Designing a nanobody against an HTH cro/C1-type domain-containing protein

A lysine in a loop between helices marked this site on the target, an HTH cro/C1-type domain-containing protein. Lysine offers a binder both a charged tip and a hydrocarbon stem. Nearby lay glutamates, glutamines and phenylalanines. All structures and outcomes described here were computed, and none was measured.

Target: MQTKIAQYRKEQKVTQEELAEAVNVTRQTIISLENGKYKASLILAHKIAQFFGVTIEEMIIFDREDENI

Starting nanobody: QVQLQESGGGLVQPGGSLRLSCAASGSIASMNTVGWYRQAPGKQRELVAAIDSSGDPIYADSVKGRFTISRDNAKNTVYLQMNSLKPEDTAVYYCTARESKRIGPYWGQGTQVTVSS

Residues are numbered sequentially along each chain, not by an antibody scheme. The nanobody's CDR1 and CDR2 met the target's Q12 and K13, its CDR3 reached E18, E21 and Q50 to F52, and its framework touched K4, E11, G53 and E58. Every change was made in the nanobody, and each variant was compared with the reference, the best design up to that point.

The first variant was T33S/I58F/R102K. T33 had hydrogen-bonded to the target's Q12 backbone and packed on Q12 and K13, I58 had rested on K13, and R102 had grazed F51. The set was predicted to diminish binding. It gave no reliable pose, leaving no contacts to explain why.

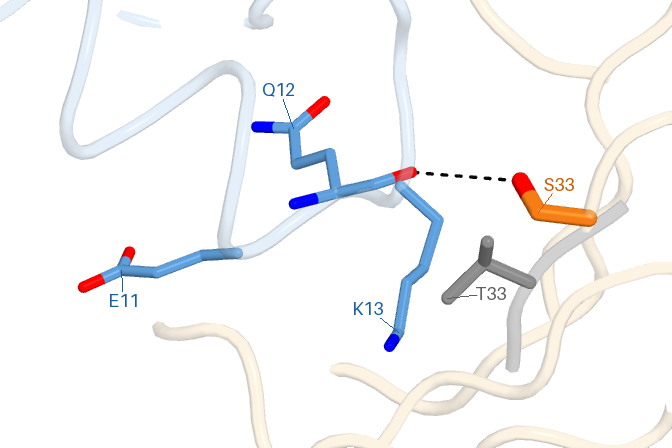
T33S near the target's E11, Q12 and K13, with the old side chain gray, the new one orange and target residues blue. Here and below, any dashes link polar atoms that lie close in one sampled model; the text follows the consensus of the predictions, so the two can differ.

K101R/R102K/P105K altered CDR3, where K101 formed a salt bridge with the target's E21, R102 brushed F51 and P105 lay against F52. Predicted binding diminished, and the placement was uncertain. Losing proline's rigidity may have contributed.

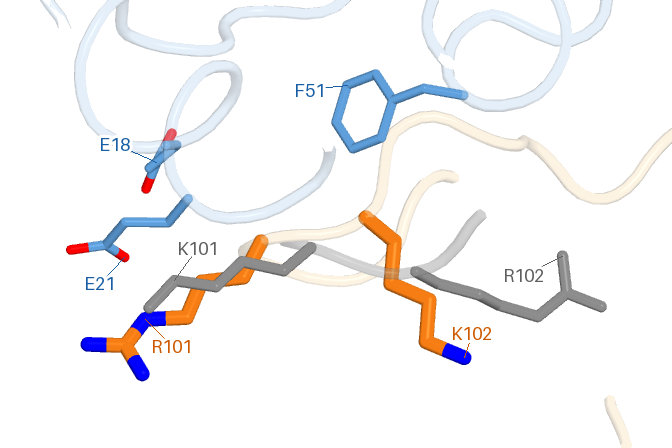
K101R/R102K laid onto the earlier pose, with the target's E18, E21 and F51.

In D56F/G104K, the old aspartate had paired with the target's K13, and the glycine had made backbone hydrogen bonds with Q50 and F51. This variant was predicted to diminish binding. No dependable complex emerged, perhaps because phenylalanine cannot replace a salt bridge.

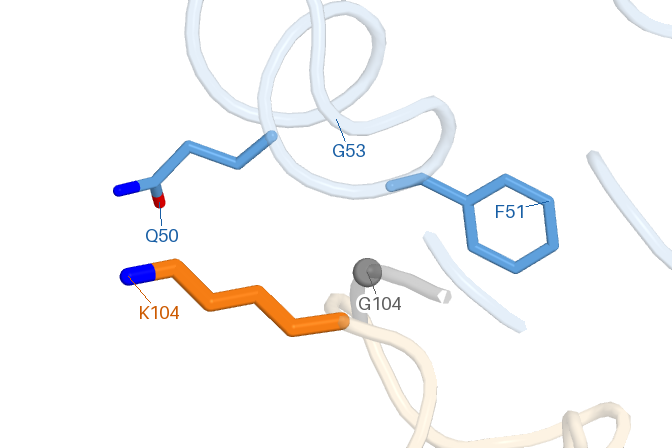
G104K beside the target's Q50, F51 and G53.

N32F replaced a CDR1 asparagine that hydrogen-bonded to the target's K13 backbone. This single change diminished predicted binding. The pose was unresolved, but a phenyl ring cannot supply that bond.

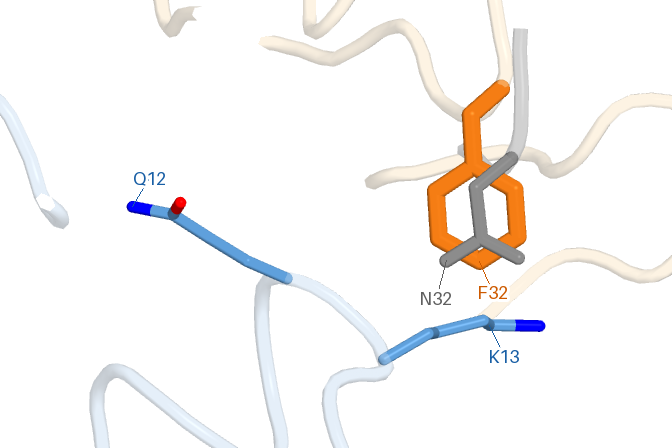
N32F beside the target's Q12 and K13.

Next came A50F/D52Q/S100D. A50 had skimmed the target's E11, D52 had formed a salt bridge with K13, and S100 had hydrogen-bonded to E18. Binding was predicted to diminish, with no trustworthy pose. Lost charge pairing, crowding or an acid facing E18 could each have been responsible.

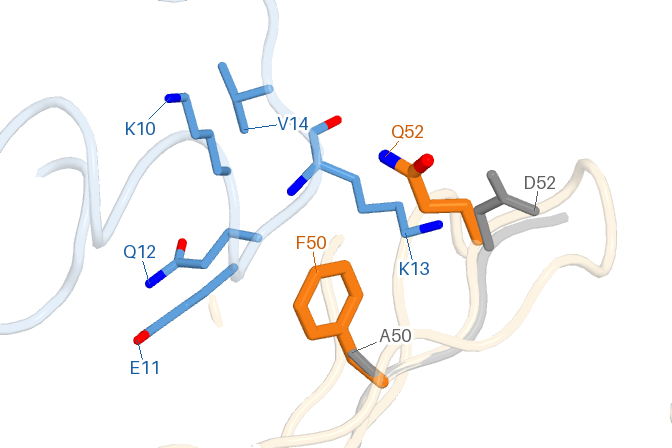
D52Q and A50F laid onto the earlier pose, with the target's K10 through V14.

I58F/R102K changed the isoleucine on the target's K13 and the arginine at the edge of F51. The pair was predicted to diminish binding. Without a credible pose, the cause stayed unclear.

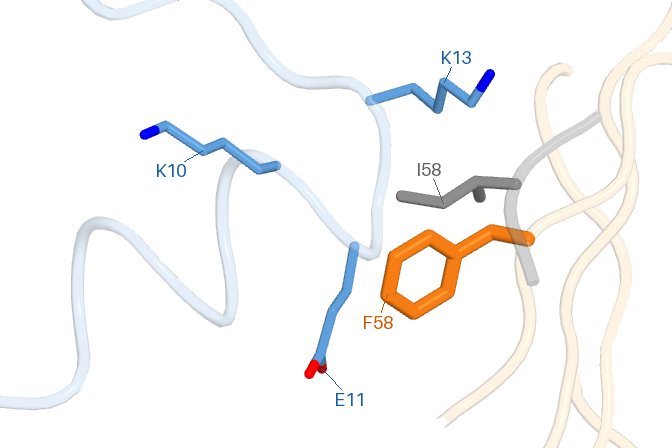
I58F near the target's K10, E11 and K13.

S100T/G104I put branched side chains in place of the serine bonded to the target's E18 and the glycine bonded to Q50 and F51. Predicted binding diminished. The nanobody found no clear placement, and the two effects could not be separated.

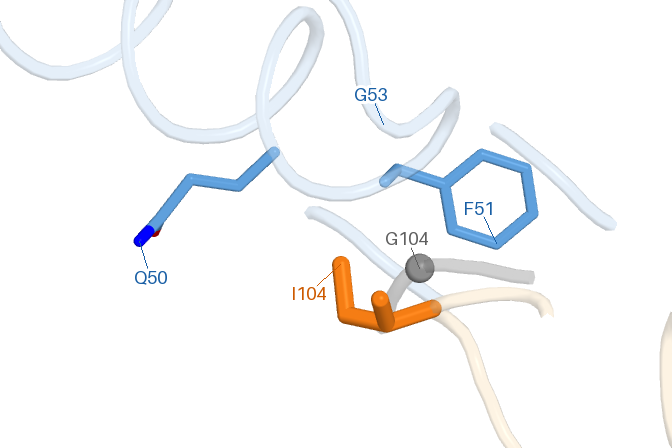
G104I laid onto the earlier pose, with the target's Q50, F51 and G53.

N32F/R98Y/S100A replaced residues that hydrogen-bonded to the target: N32 to K13, R98 to Q12 and the F51 backbone, and S100 to E18. The combination was predicted to diminish binding. It yielded no reliable complex, plausibly because so much polar bonding was removed.

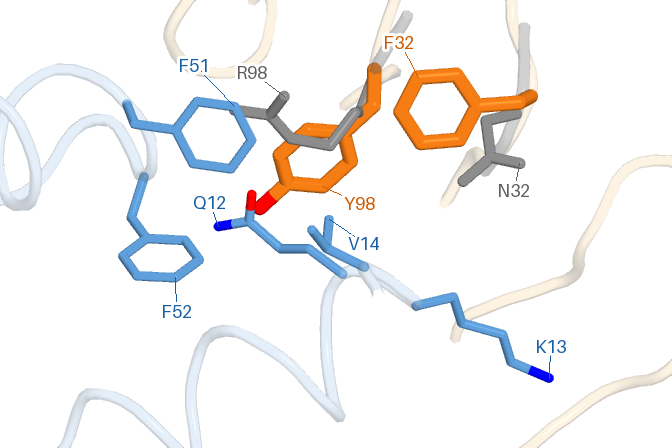
R98Y and N32F laid onto the earlier pose, with the target's Q12, K13, V14, F51 and F52.

I58F/R102K/G104V revisited the contacts of I58 with the target's K13, R102 with F51, and G104 with the Q50 and F51 backbone. It was predicted to boost binding greatly and became the reference. The pose shifted. F58 packed on E11 and K13, K102 grazed A22 and F51, and V104 held no steady contact. The nanobody's N32 now packed on E18 and L47 on Q12, while T33 gained a bond to the K13 backbone but stopped packing on Q12. Framework bonds from Y37 to E11 and Q44 to K4 disappeared.

Comparison with I58F/R102K showed that valine made the difference in this background. It may have reshaped CDR3, although the contacts did not explain the gain, and the earlier isoleucine and lysine at 104 had come with different partners.

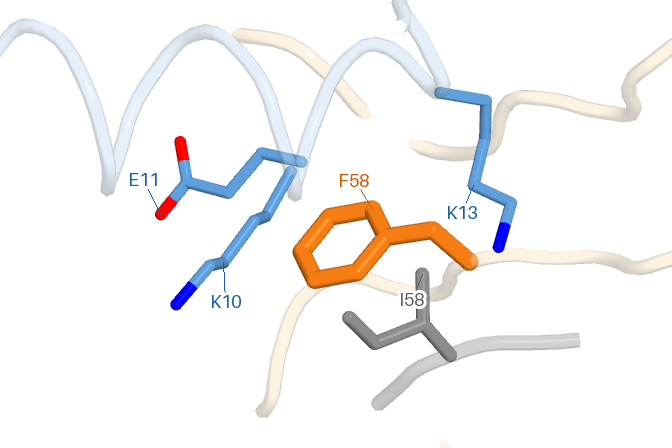
I58F with the target's K10, E11 and K13.

T33S alone trimmed a methyl group from the threonine now bonded to the target's Q12 and K13 backbone. It was predicted to boost binding and was carried forward. S33 kept the Q12 bond and packed on K13, as did the nanobody's A50. The smaller residue probably let the lysine settle closer. The same change had appeared in a losing variant before, so context evidently mattered.

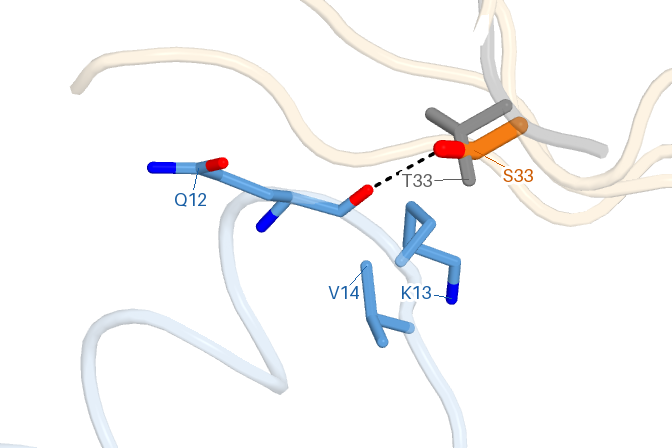
T33S beside the target's Q12, K13 and V14.

N32H/K102Y placed rings where N32 packed on the target's E18 and K102 brushed A22 and F51. Predicted binding diminished sharply. No convincing pose remained, and either ring might have been too bulky.

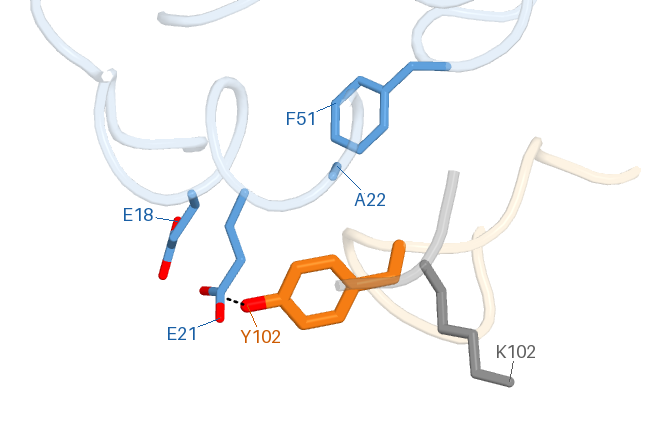
K102Y near the target's E18, E21, A22 and F51.

D56R reversed the charge of an aspartate that, in this reference, only grazed the target's K13. It was predicted to diminish binding. Arginine touched K13 just as lightly, so repulsion between positive charges was a likelier cause than lost packing.

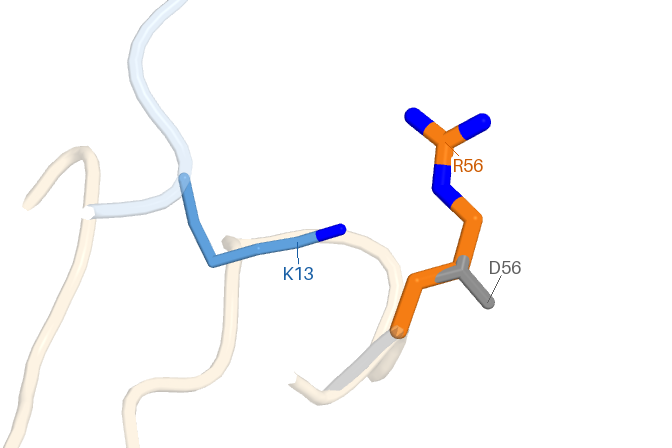
D56R beside the target's K13.

I28L/V104L changed I28, which had no steady target contact, and V104, which by now packed on the target's Q50. The pair was predicted to boost binding and became the reference. L28 stayed off the interface, and L104 still packed on Q50. Leucine may have fitted there better, but the contacts did not show which change helped.

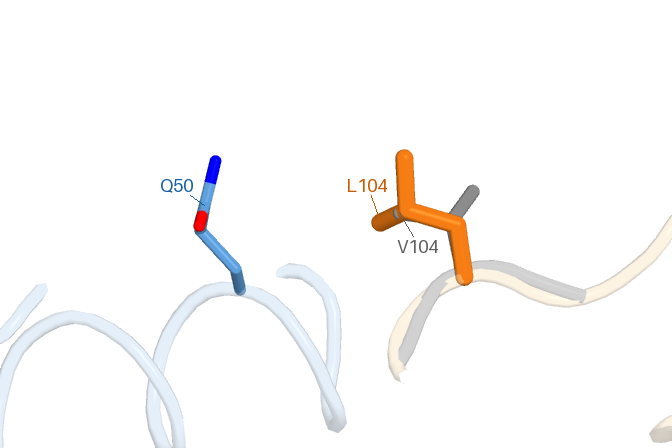
V104L beside the target's Q50.

S33T/D56M altered the serine that bonded to the target's Q12 and packed on K13, and the aspartate that now formed a salt bridge with K13. A large loss of binding was predicted. T33 regained its K13 backbone bond and the nanobody's K101 packed on E21, but M56 only brushed K13 and A50 lost its packing there. The restored methyl group and missing charge probably both hurt.

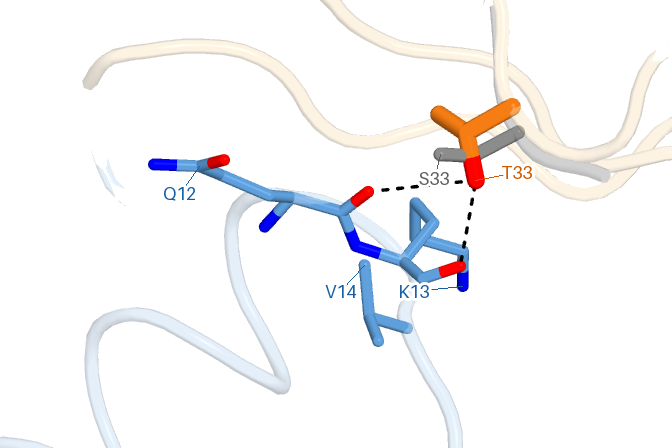
S33T beside the target's Q12, K13 and V14.

R98W replaced the arginine that hydrogen-bonded to the target's Q12 and F51 backbone while lying against F51. It was predicted to diminish binding greatly, and no dependable pose was found. A rigid indole presumably could not match arginine's reach and multiple donors.

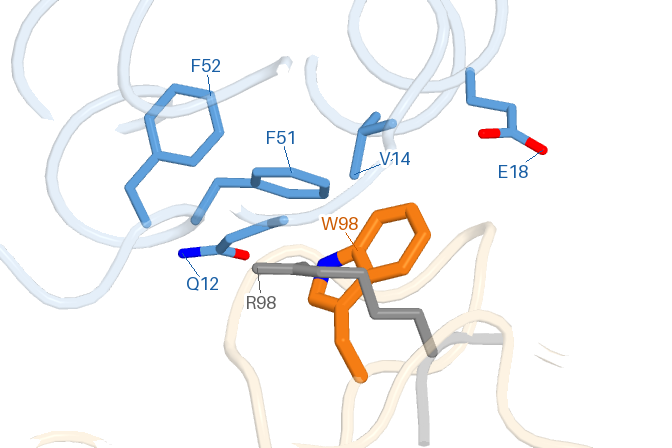
R98W near the target's Q12, V14, E18, F51 and F52.

S33R/P57T/L104G changed the serine against the target's Q12 and K13, a proline skimming K13, and the leucine on Q50. Predicted binding diminished steeply, leaving the placement uncertain. Arginine may have crowded and repelled K13, while glycine gave up the Q50 packing.

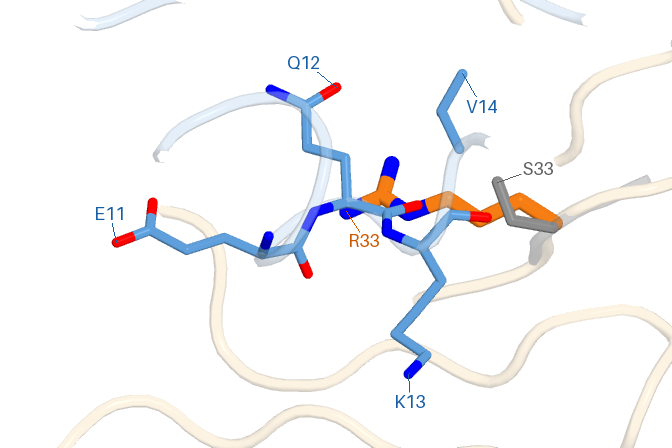
S33R laid onto the earlier pose, with the target's E11 through V14.

The best design carried I28L/T33S/I58F/R102K/G104L. It had a confidently modelled interface and was predicted to bind far better than the start.

Final nanobody: QVQLQESGGGLVQPGGSLRLSCAASGSLASMNSVGWYRQAPGKQRELVAAIDSSGDPFYADSVKGRFTISRDNAKNTVYLQMNSLKPEDTAVYYCTARESKKILPYWGQGTQVTVSS

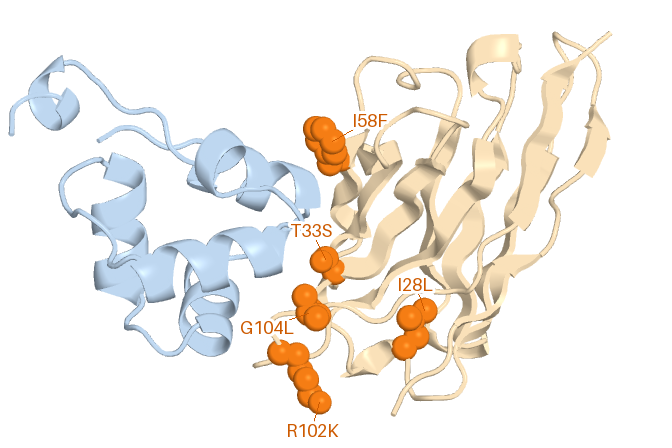
The final complex, with the target pale blue, the nanobody pale orange and side chains that differ from the start as orange spheres.

The predictions favored a binder that surrounded the target's K13, with acidic D52 and D56 for its charge and small S33 and A50 alongside it. F58 packed on K13 and E11, L47 on E11 and Q12, and N32 on E18. Arginine at 98 linked the target's Q12 to F51, while aliphatic I103 and L104 covered Q50, with I103 also reaching K47 and F51. The predictions argued against positive charge at 56, tryptophan at 98 and, less cleanly, rings at 32, anything larger than serine at 33 and a return to glycine at 104.